Interviewer: A tryptophan sits in a loop of our target, an SRPBCC family protein, beside a hydrophobic helical stretch. A helical minibinder is modelled against that site.

The target sequence is: MKHSGSIVINKSIELVARLFADPANLKEYQDGFQRKELISGESGKNGAVSKMYYDDGKRKMELTETITSNNLPHSFEAFYHHKHMDNTMKCNFTALDENSTRYDYEFEYTRIDWVMPKLMAVLFPGMYRKHGDKWMQQFKDFVERND

The starting binder is: MSLDEKLIEIILESKAEGLSDSKVLQKIERAIDEYEAAGDPKYADDVDFFDDLLIMLGYNAKDSN

A model of the two together, with the target as the first chain:
Amino acid sequence: MKHSGSIVINKSIELVARLFADPANLKEYQDGFQRKELISGESGKNGAVSKMYYDDGKRKMELTETITSNNLPHSFEAFYHHKHMDNTMKCNFTALDENSTRYDYEFEYTRIDWVMPKLMAVLFPGMYRKHGDKWMQQFKDFVERND
Amino acid sequence: MSLDEKLIEIILESKAEGLSDSKVLQKIERAIDEYEAAGDPKYADDVDFFDDLLIMLGYNAKDSN
């Protein structure tokens, strides 16, 4: 199950990529993000494994991120392991000019242990995409209020 | 009724009624909360999974109200 989105950020690719790469910024655009803890490897490098923690005030969740390819400022790929679901995230940044960047994302569930999330995806196909699009817009808003 | 059967019922009825994505998630959250409050250990893993799924879908009860 695969979802993608695209947005134009009115800032240079260098600024976009720098802000994207810094985990301290995740709380500015990912709802519920608490912290990211390096487990093995070197922070930001291919093969680095980190735990990510989310809390929305009622529910708590953790994910394990493995960086599969960091080629910033142009692209970033990671694999996310959850107890019940796995997904990949691919991000691509394209300089449109000196002060604008196209951000493209691709999100793919590669393992879903239960039929219910699959049924929801078939019957309510926009449900998963709305979340990704929301965080993408929030990232754009965050970057554009930075210098 | 198992949590799976309850959630399947909610999803199918909501689709037939043409409910919005946020309304469907709200109904799912209410069912999960009910089963969690009942405390039946048979469904504890199911409750945990759907709590995590709600976070992954960006569901926030405050935003839905």

How should I read the comparisons?

Designer: Every structure and every effect on binding is a computer prediction, with nothing measured. Each trial makes an edit to the template, meaning the best design so far. At the start, binder helix 1 lies along the target from that tryptophan, W114, to F124. Helix 2 reaches target M127, K58 and R59, and helix 3 runs from W114 past M85 and M61 to H131.

Interviewer: Does L54D favour binding or disfavour it?

Designer: It is predicted to disfavour it. L54, in helix 3, rests against target R59. Aspartate might seem a natural partner for arginine, but the variant has no reliably modelled placement. Perhaps this spot needs nonpolar contact with the arginine's carbon chain.

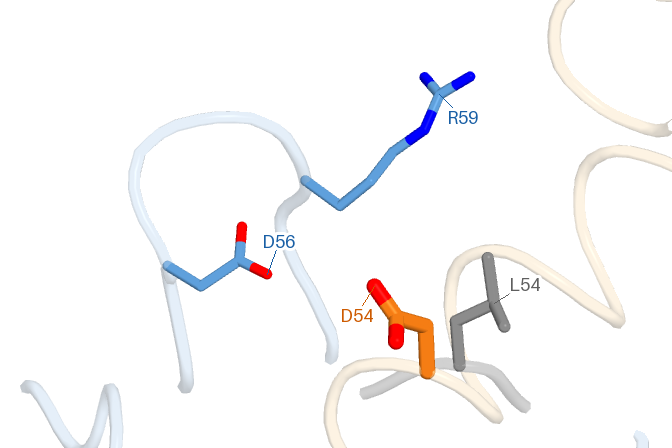
L54D beside target D56 and R59, with the old side chain gray, the new one orange and target residues blue. Dashes in these pictures mark polar contacts in a single prediction; only those that persist from model to model count as bonds in the text.

Interviewer: Does L53R make the binder stick better?

Designer: No, predicted binding is worse. L53, also in helix 3, touches target M85 and P117. With arginine the binder's position becomes uncertain, plausibly because a long, charged side chain suits those nonpolar neighbours poorly.

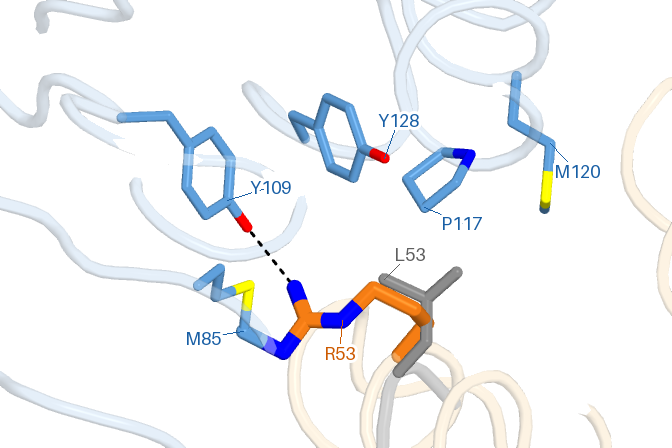
L53R among target M85, Y109, P117, M120 and Y128.

Interviewer: Suppose E29D is introduced. What happens to binding?

Designer: It is predicted to improve greatly, and this variant becomes the template. Either acid at this helix 2 position forms salt bridges with target K58 and R59, but aspartate is one carbon shorter. Elsewhere, binder D4 gains hydrogen bonds to the backbone of target V115 and M116, and binder I8 meets V115, while binder D21 and I28 lose contacts. The shorter link may reseat the whole binder.

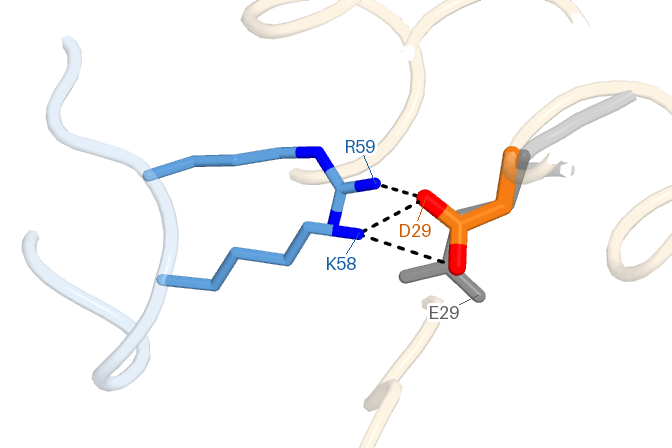
E29D beside target K58 and R59.

Interviewer: Is the I11L variant predicted to be the better binder?

Designer: No, it is predicted to be worse. In helix 1, I11 lies against target M116, L119 and M120. Leucine gives up M116 and reaches L123 and F124. Binder D4 also loses its new backbone hydrogen bonds, and I8 leaves target V115, so the cost may come from loosening the start of the helix.

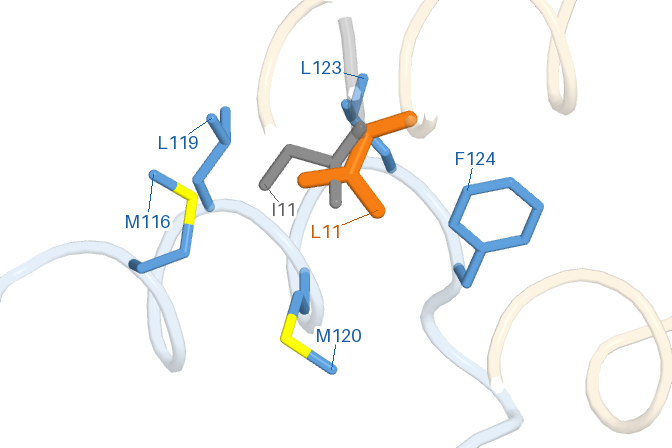
I11L among target M116, L119, M120, L123 and F124.

Interviewer: If we make F49Y, do we lose affinity?

Designer: Yes, predicted affinity falls sharply. F49, in helix 3, nestles among target H82, H84, M85, W114 and P117. Tyrosine keeps all but H82. The salt bridge to target K83 passes from binder D45 to D48, and binder D4 loses its hydrogen bond to target V115. I infer that the pocket accommodates the added hydroxyl poorly.

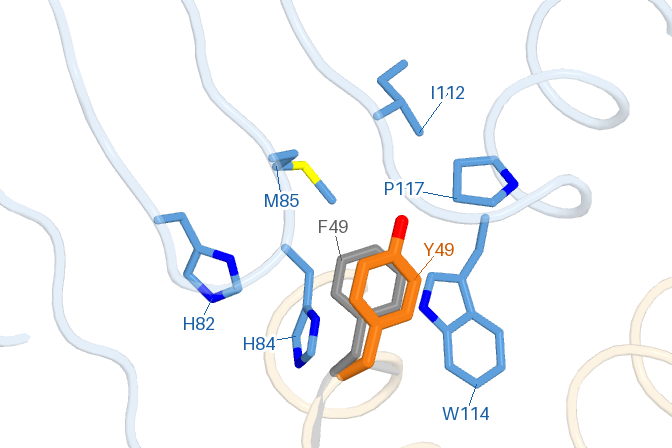
F49Y among target H82, H84, M85, I112, W114 and P117.

Interviewer: What happens to binding if we go with L12W?

Designer: It gets much weaker in the prediction. L12, in helix 1, touches target L119, and the tryptophan variant has no dependable arrangement on the target. The large ring may not fit, though there are no trustworthy contacts to confirm that.

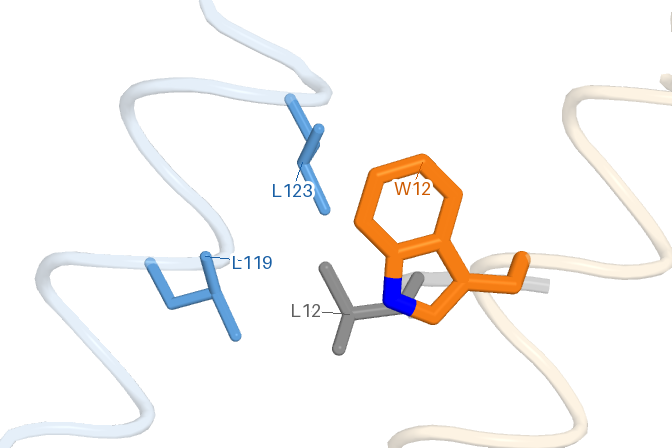
L12W beside target L119 and L123.

Interviewer: Does L53E favour binding or disfavour it?

Designer: It strongly disfavours predicted binding. Glutamate keeps leucine's contacts with target M85 and P117 and adds a hydrogen bond to Y128, while binder D4 loses its bonds to the target backbone. Considering arginine too, burying a charge here probably costs more than a hydrogen bond repays.

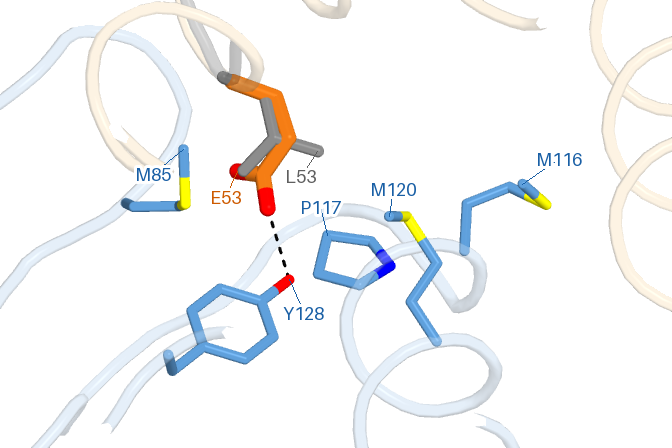
L53E among target M85, P117 and Y128.

Interviewer: Would D52A make the binder hold the target better?

Designer: Yes, predicted binding improves, so D52A joins E29D in the template. In helix 3, D52 lies against target M61 and H82 and hydrogen-bonds to H82. Alanine keeps the packing without that bond. Binder L12 now reaches target L123, and binder D29 and D33 add interactions with target R59. Shedding a partly buried charge may outweigh the lost bond.

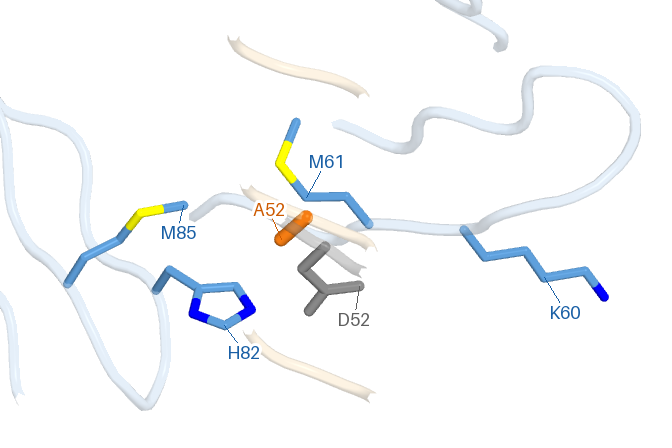
D52A beside target K60, M61, H82 and M85.

Interviewer: Suppose I11L goes into this template. What happens?

Designer: Little change is predicted, and the template keeps isoleucine. Leucine trades target L123 for F124 but this time retains M116, and binder D4 keeps its backbone hydrogen bonds. That may be why the same edit is tolerated here after being costly earlier.

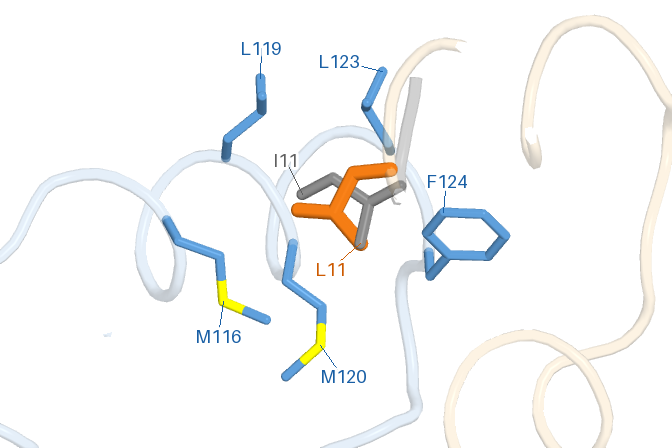
I11L in the template carrying D52A, near target M116, L119, M120, L123 and F124.

Interviewer: Is L53E predicted to give a better binder on this template?

Designer: No, again a far worse one is predicted. Leucine's contact with target P117 gives way to hydrogen bonds with Y109 and Y128. Even with polar partners available, the position seems to prefer a nonpolar side chain.

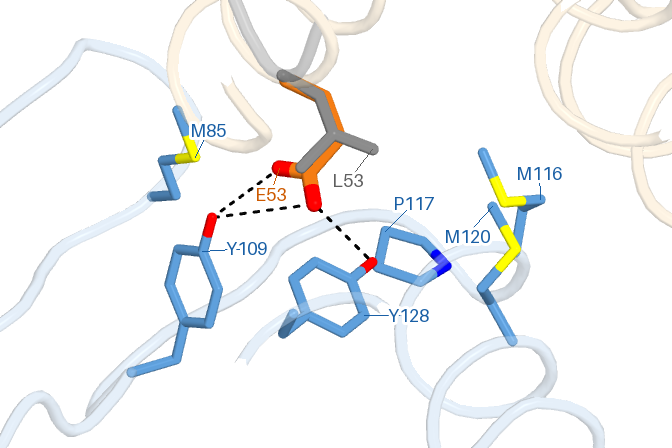
L53E in the template carrying D52A, near target Y109, P117 and Y128.

Interviewer: If we make M56Q, do we lose affinity?

Designer: No, computed affinity is about the same, and the template stays. M56, in helix 3, contacts target M61, M85, F107 and Y109. Glutamine loses F107 but hydrogen-bonds to Y109 and, through its own backbone, to H131. Those bonds may offset the lost packing.

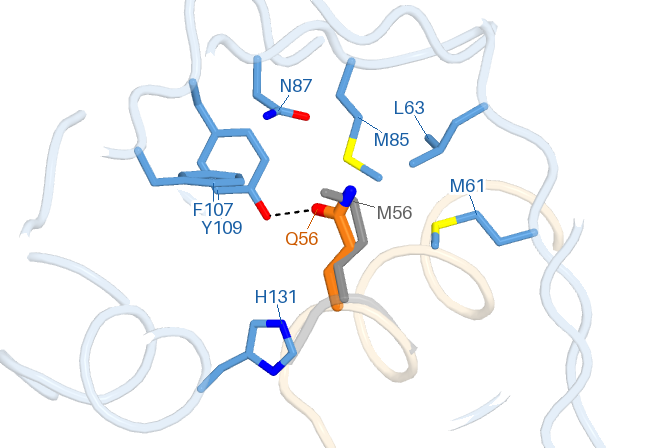
M56Q among target M61, M85, F107, Y109 and H131.

Interviewer: What happens to binding with D29W?

Designer: It is expected to weaken. Tryptophan leans on target R59 but gives up aspartate's salt bridges to K58 and R59, along with a backbone hydrogen bond to R59. Taken with the glutamate comparison, this suggests that both charge and short reach matter here.

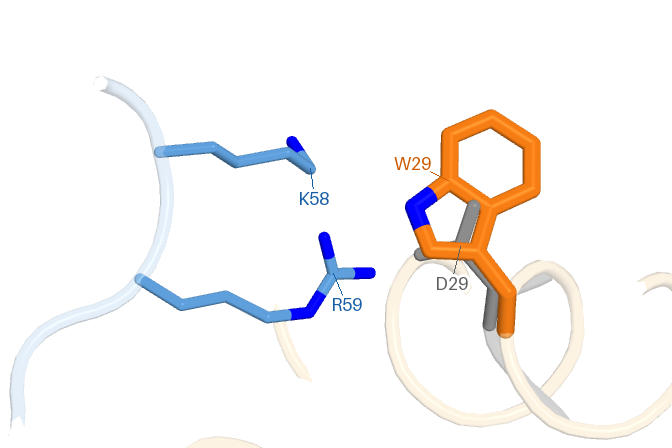
D29W beside target K58 and R59.

Interviewer: Is G58L favourable or unfavourable for binding?

Designer: Unfavourable, by prediction. Binder G58, in the loop after helix 3, makes a backbone hydrogen bond to target K134 in this template. Leucine loses it and only grazes target D56. Glycine can adopt backbone angles that other residues resist, which may matter where this helix ends.

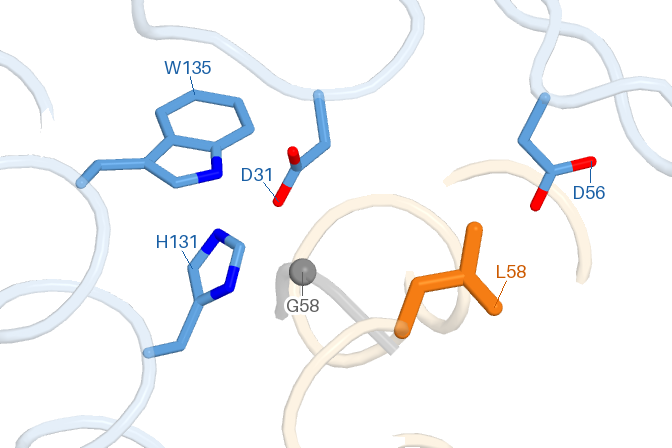
G58L near target D31, D56, H131 and W135.

Interviewer: Does L57Q make the binder stick better?

Designer: No, modelled binding is much worse. L57, at the end of helix 3, sits against target Y128 and H131 and makes a backbone hydrogen bond to H131. Glutamine retains only the Y128 contact. A polar amide is probably a poor substitute for leucine against these rings.

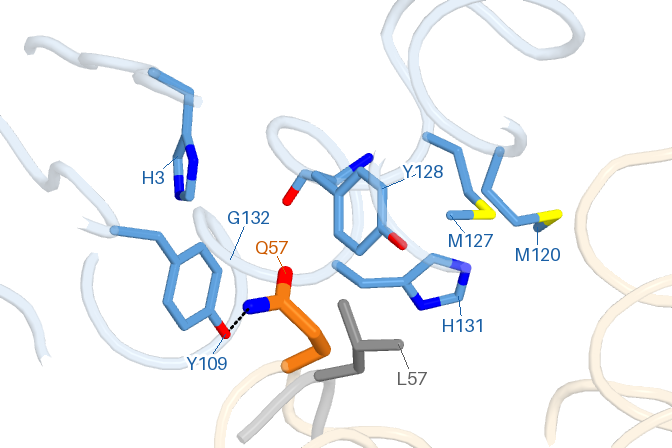
L57Q among target Y109, M120, M127, Y128 and H131.

Interviewer: Suppose we introduce L54W. How would binding respond?

Designer: It is predicted to weaken greatly. Tryptophan touches target R59 as leucine does, but distant binder D4 loses its hold on target V115 and M116. The extra bulk may tilt the binder. Since aspartate also fares worse, a medium-sized nonpolar side chain seems to suit this position.

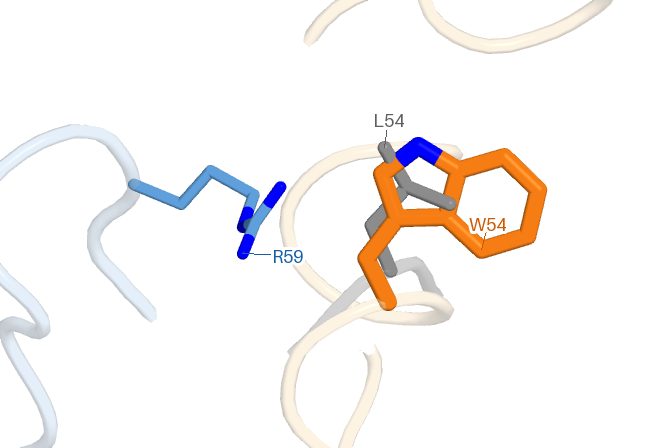
L54W beside target R59.

Interviewer: Is the D33N variant predicted to be the better binder?

Designer: No, it is predicted to be comparable, so aspartate stays. D33, in helix 2, forms salt bridges with target K58 and R59, and asparagine replaces them with hydrogen bonds. A neutral polar partner appears sufficient here.

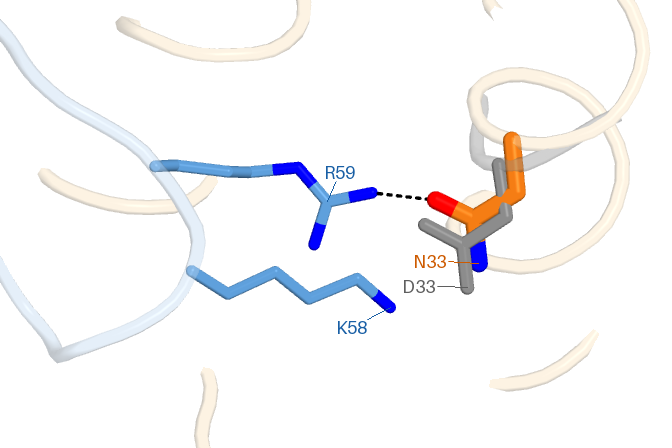
D33N beside target K58 and R59.

Interviewer: If we make D4L, does it cost affinity?

Designer: Yes, predicted affinity drops steeply. D4, early in helix 1, touches target W114 and V115 and hydrogen-bonds to the backbone of V115 and M116. Leucine keeps only W114, and binder I8 loses target V115, M116 and L119. Aspartate probably caps the exposed backbone NH groups at the start of that target helix, which leucine's side chain cannot do.

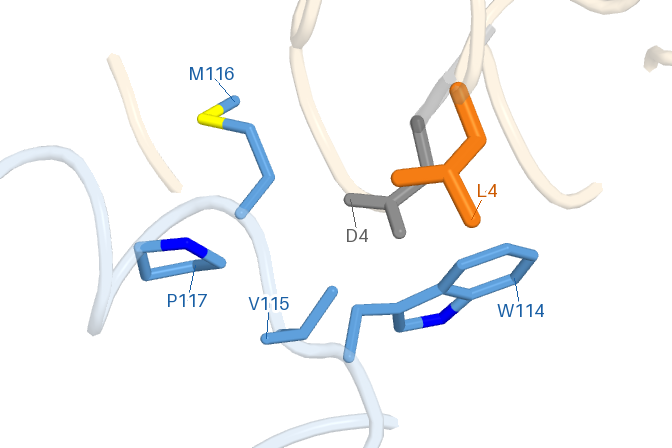
D4L beside target W114, V115, M116 and P117.

Interviewer: What happens if we go with I28V?

Designer: Predicted binding gets far weaker. I28, in helix 2, only brushes target M116 and M120, yet the valine variant cannot be placed with confidence. The contacts don't explain so large an effect, though isoleucine might support the binder's own core.

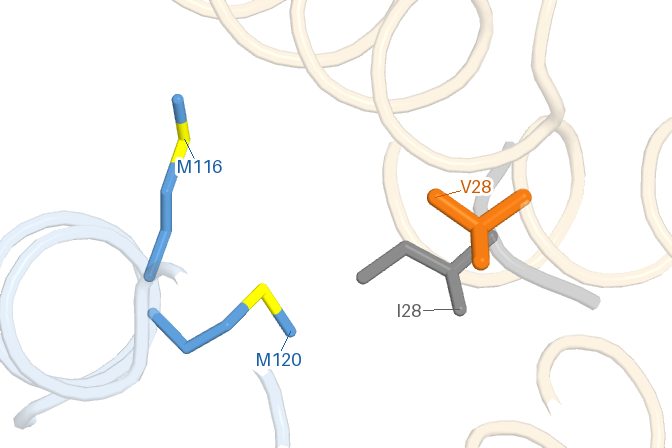
I28V near target M116 and M120.

Interviewer: Does D46E favour binding or disfavour it?

Designer: It is predicted to favour it, and the edit enters the template. D46, in helix 3, touches target W114 and hydrogen-bonds to it. Glutamate keeps the contact without the bond. Its longer chain may lie more comfortably against the ring, but the contacts alone don't account for the gain.

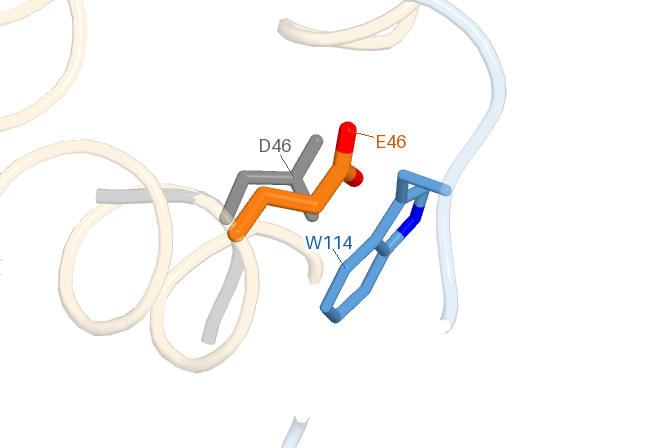
D46E beside target W114.

Interviewer: Which design ranks highest overall?

Designer: The one carrying E29D, D46E and D52A. It is predicted to bind far better than the start, with a confidently modelled interface.

Its sequence is: MSLDEKLIEIILESKAEGLSDSKVLQKIDRAIDEYEAAGDPKYADEVDFFDALLIMLGYNAKDSN

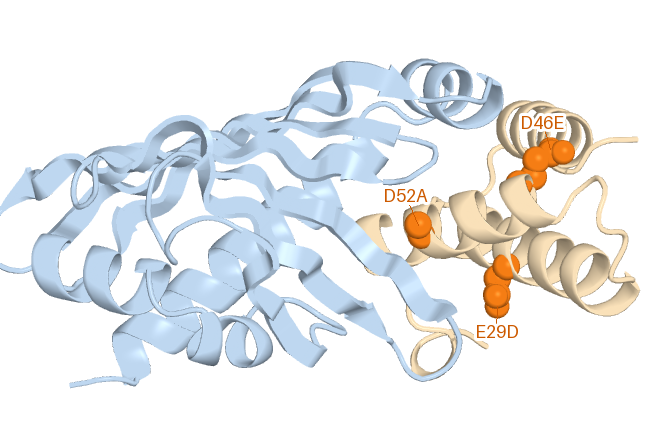
The whole final complex, with the target pale blue, the binder pale orange and the side chains changed by E29D, D46E and D52A as orange spheres.

Interviewer: So what does this target want from a binder?

Designer: The predictions favour a closely fitted nonpolar centre with polar anchors around it. On binder helix 1, that means aspartate at 4 for the backbone of target V115 and M116, followed by aliphatic side chains at 8, 11 and 12 along the target's hydrophobic helix. On helix 2, they favour isoleucine at 28 and a short acid at 29 facing target K58 and R59, while 33 accepts aspartate or asparagine.

On helix 3, they favour glutamate at 46 and phenylalanine at 49 against target W114, alanine at 52 against target M61 and H82, and leucines at 53, 54 and 57, followed by glycine at 58. Position 56 takes methionine or glutamine.

The predictions argue against charge at binder 53 or 54, tryptophan at 12, 29 or 54, added polarity at 49 or 57, and trimming 28 to valine. They also favour keeping binder D4 on the target backbone, since several variants with weaker predicted binding disturb that anchor from a distance.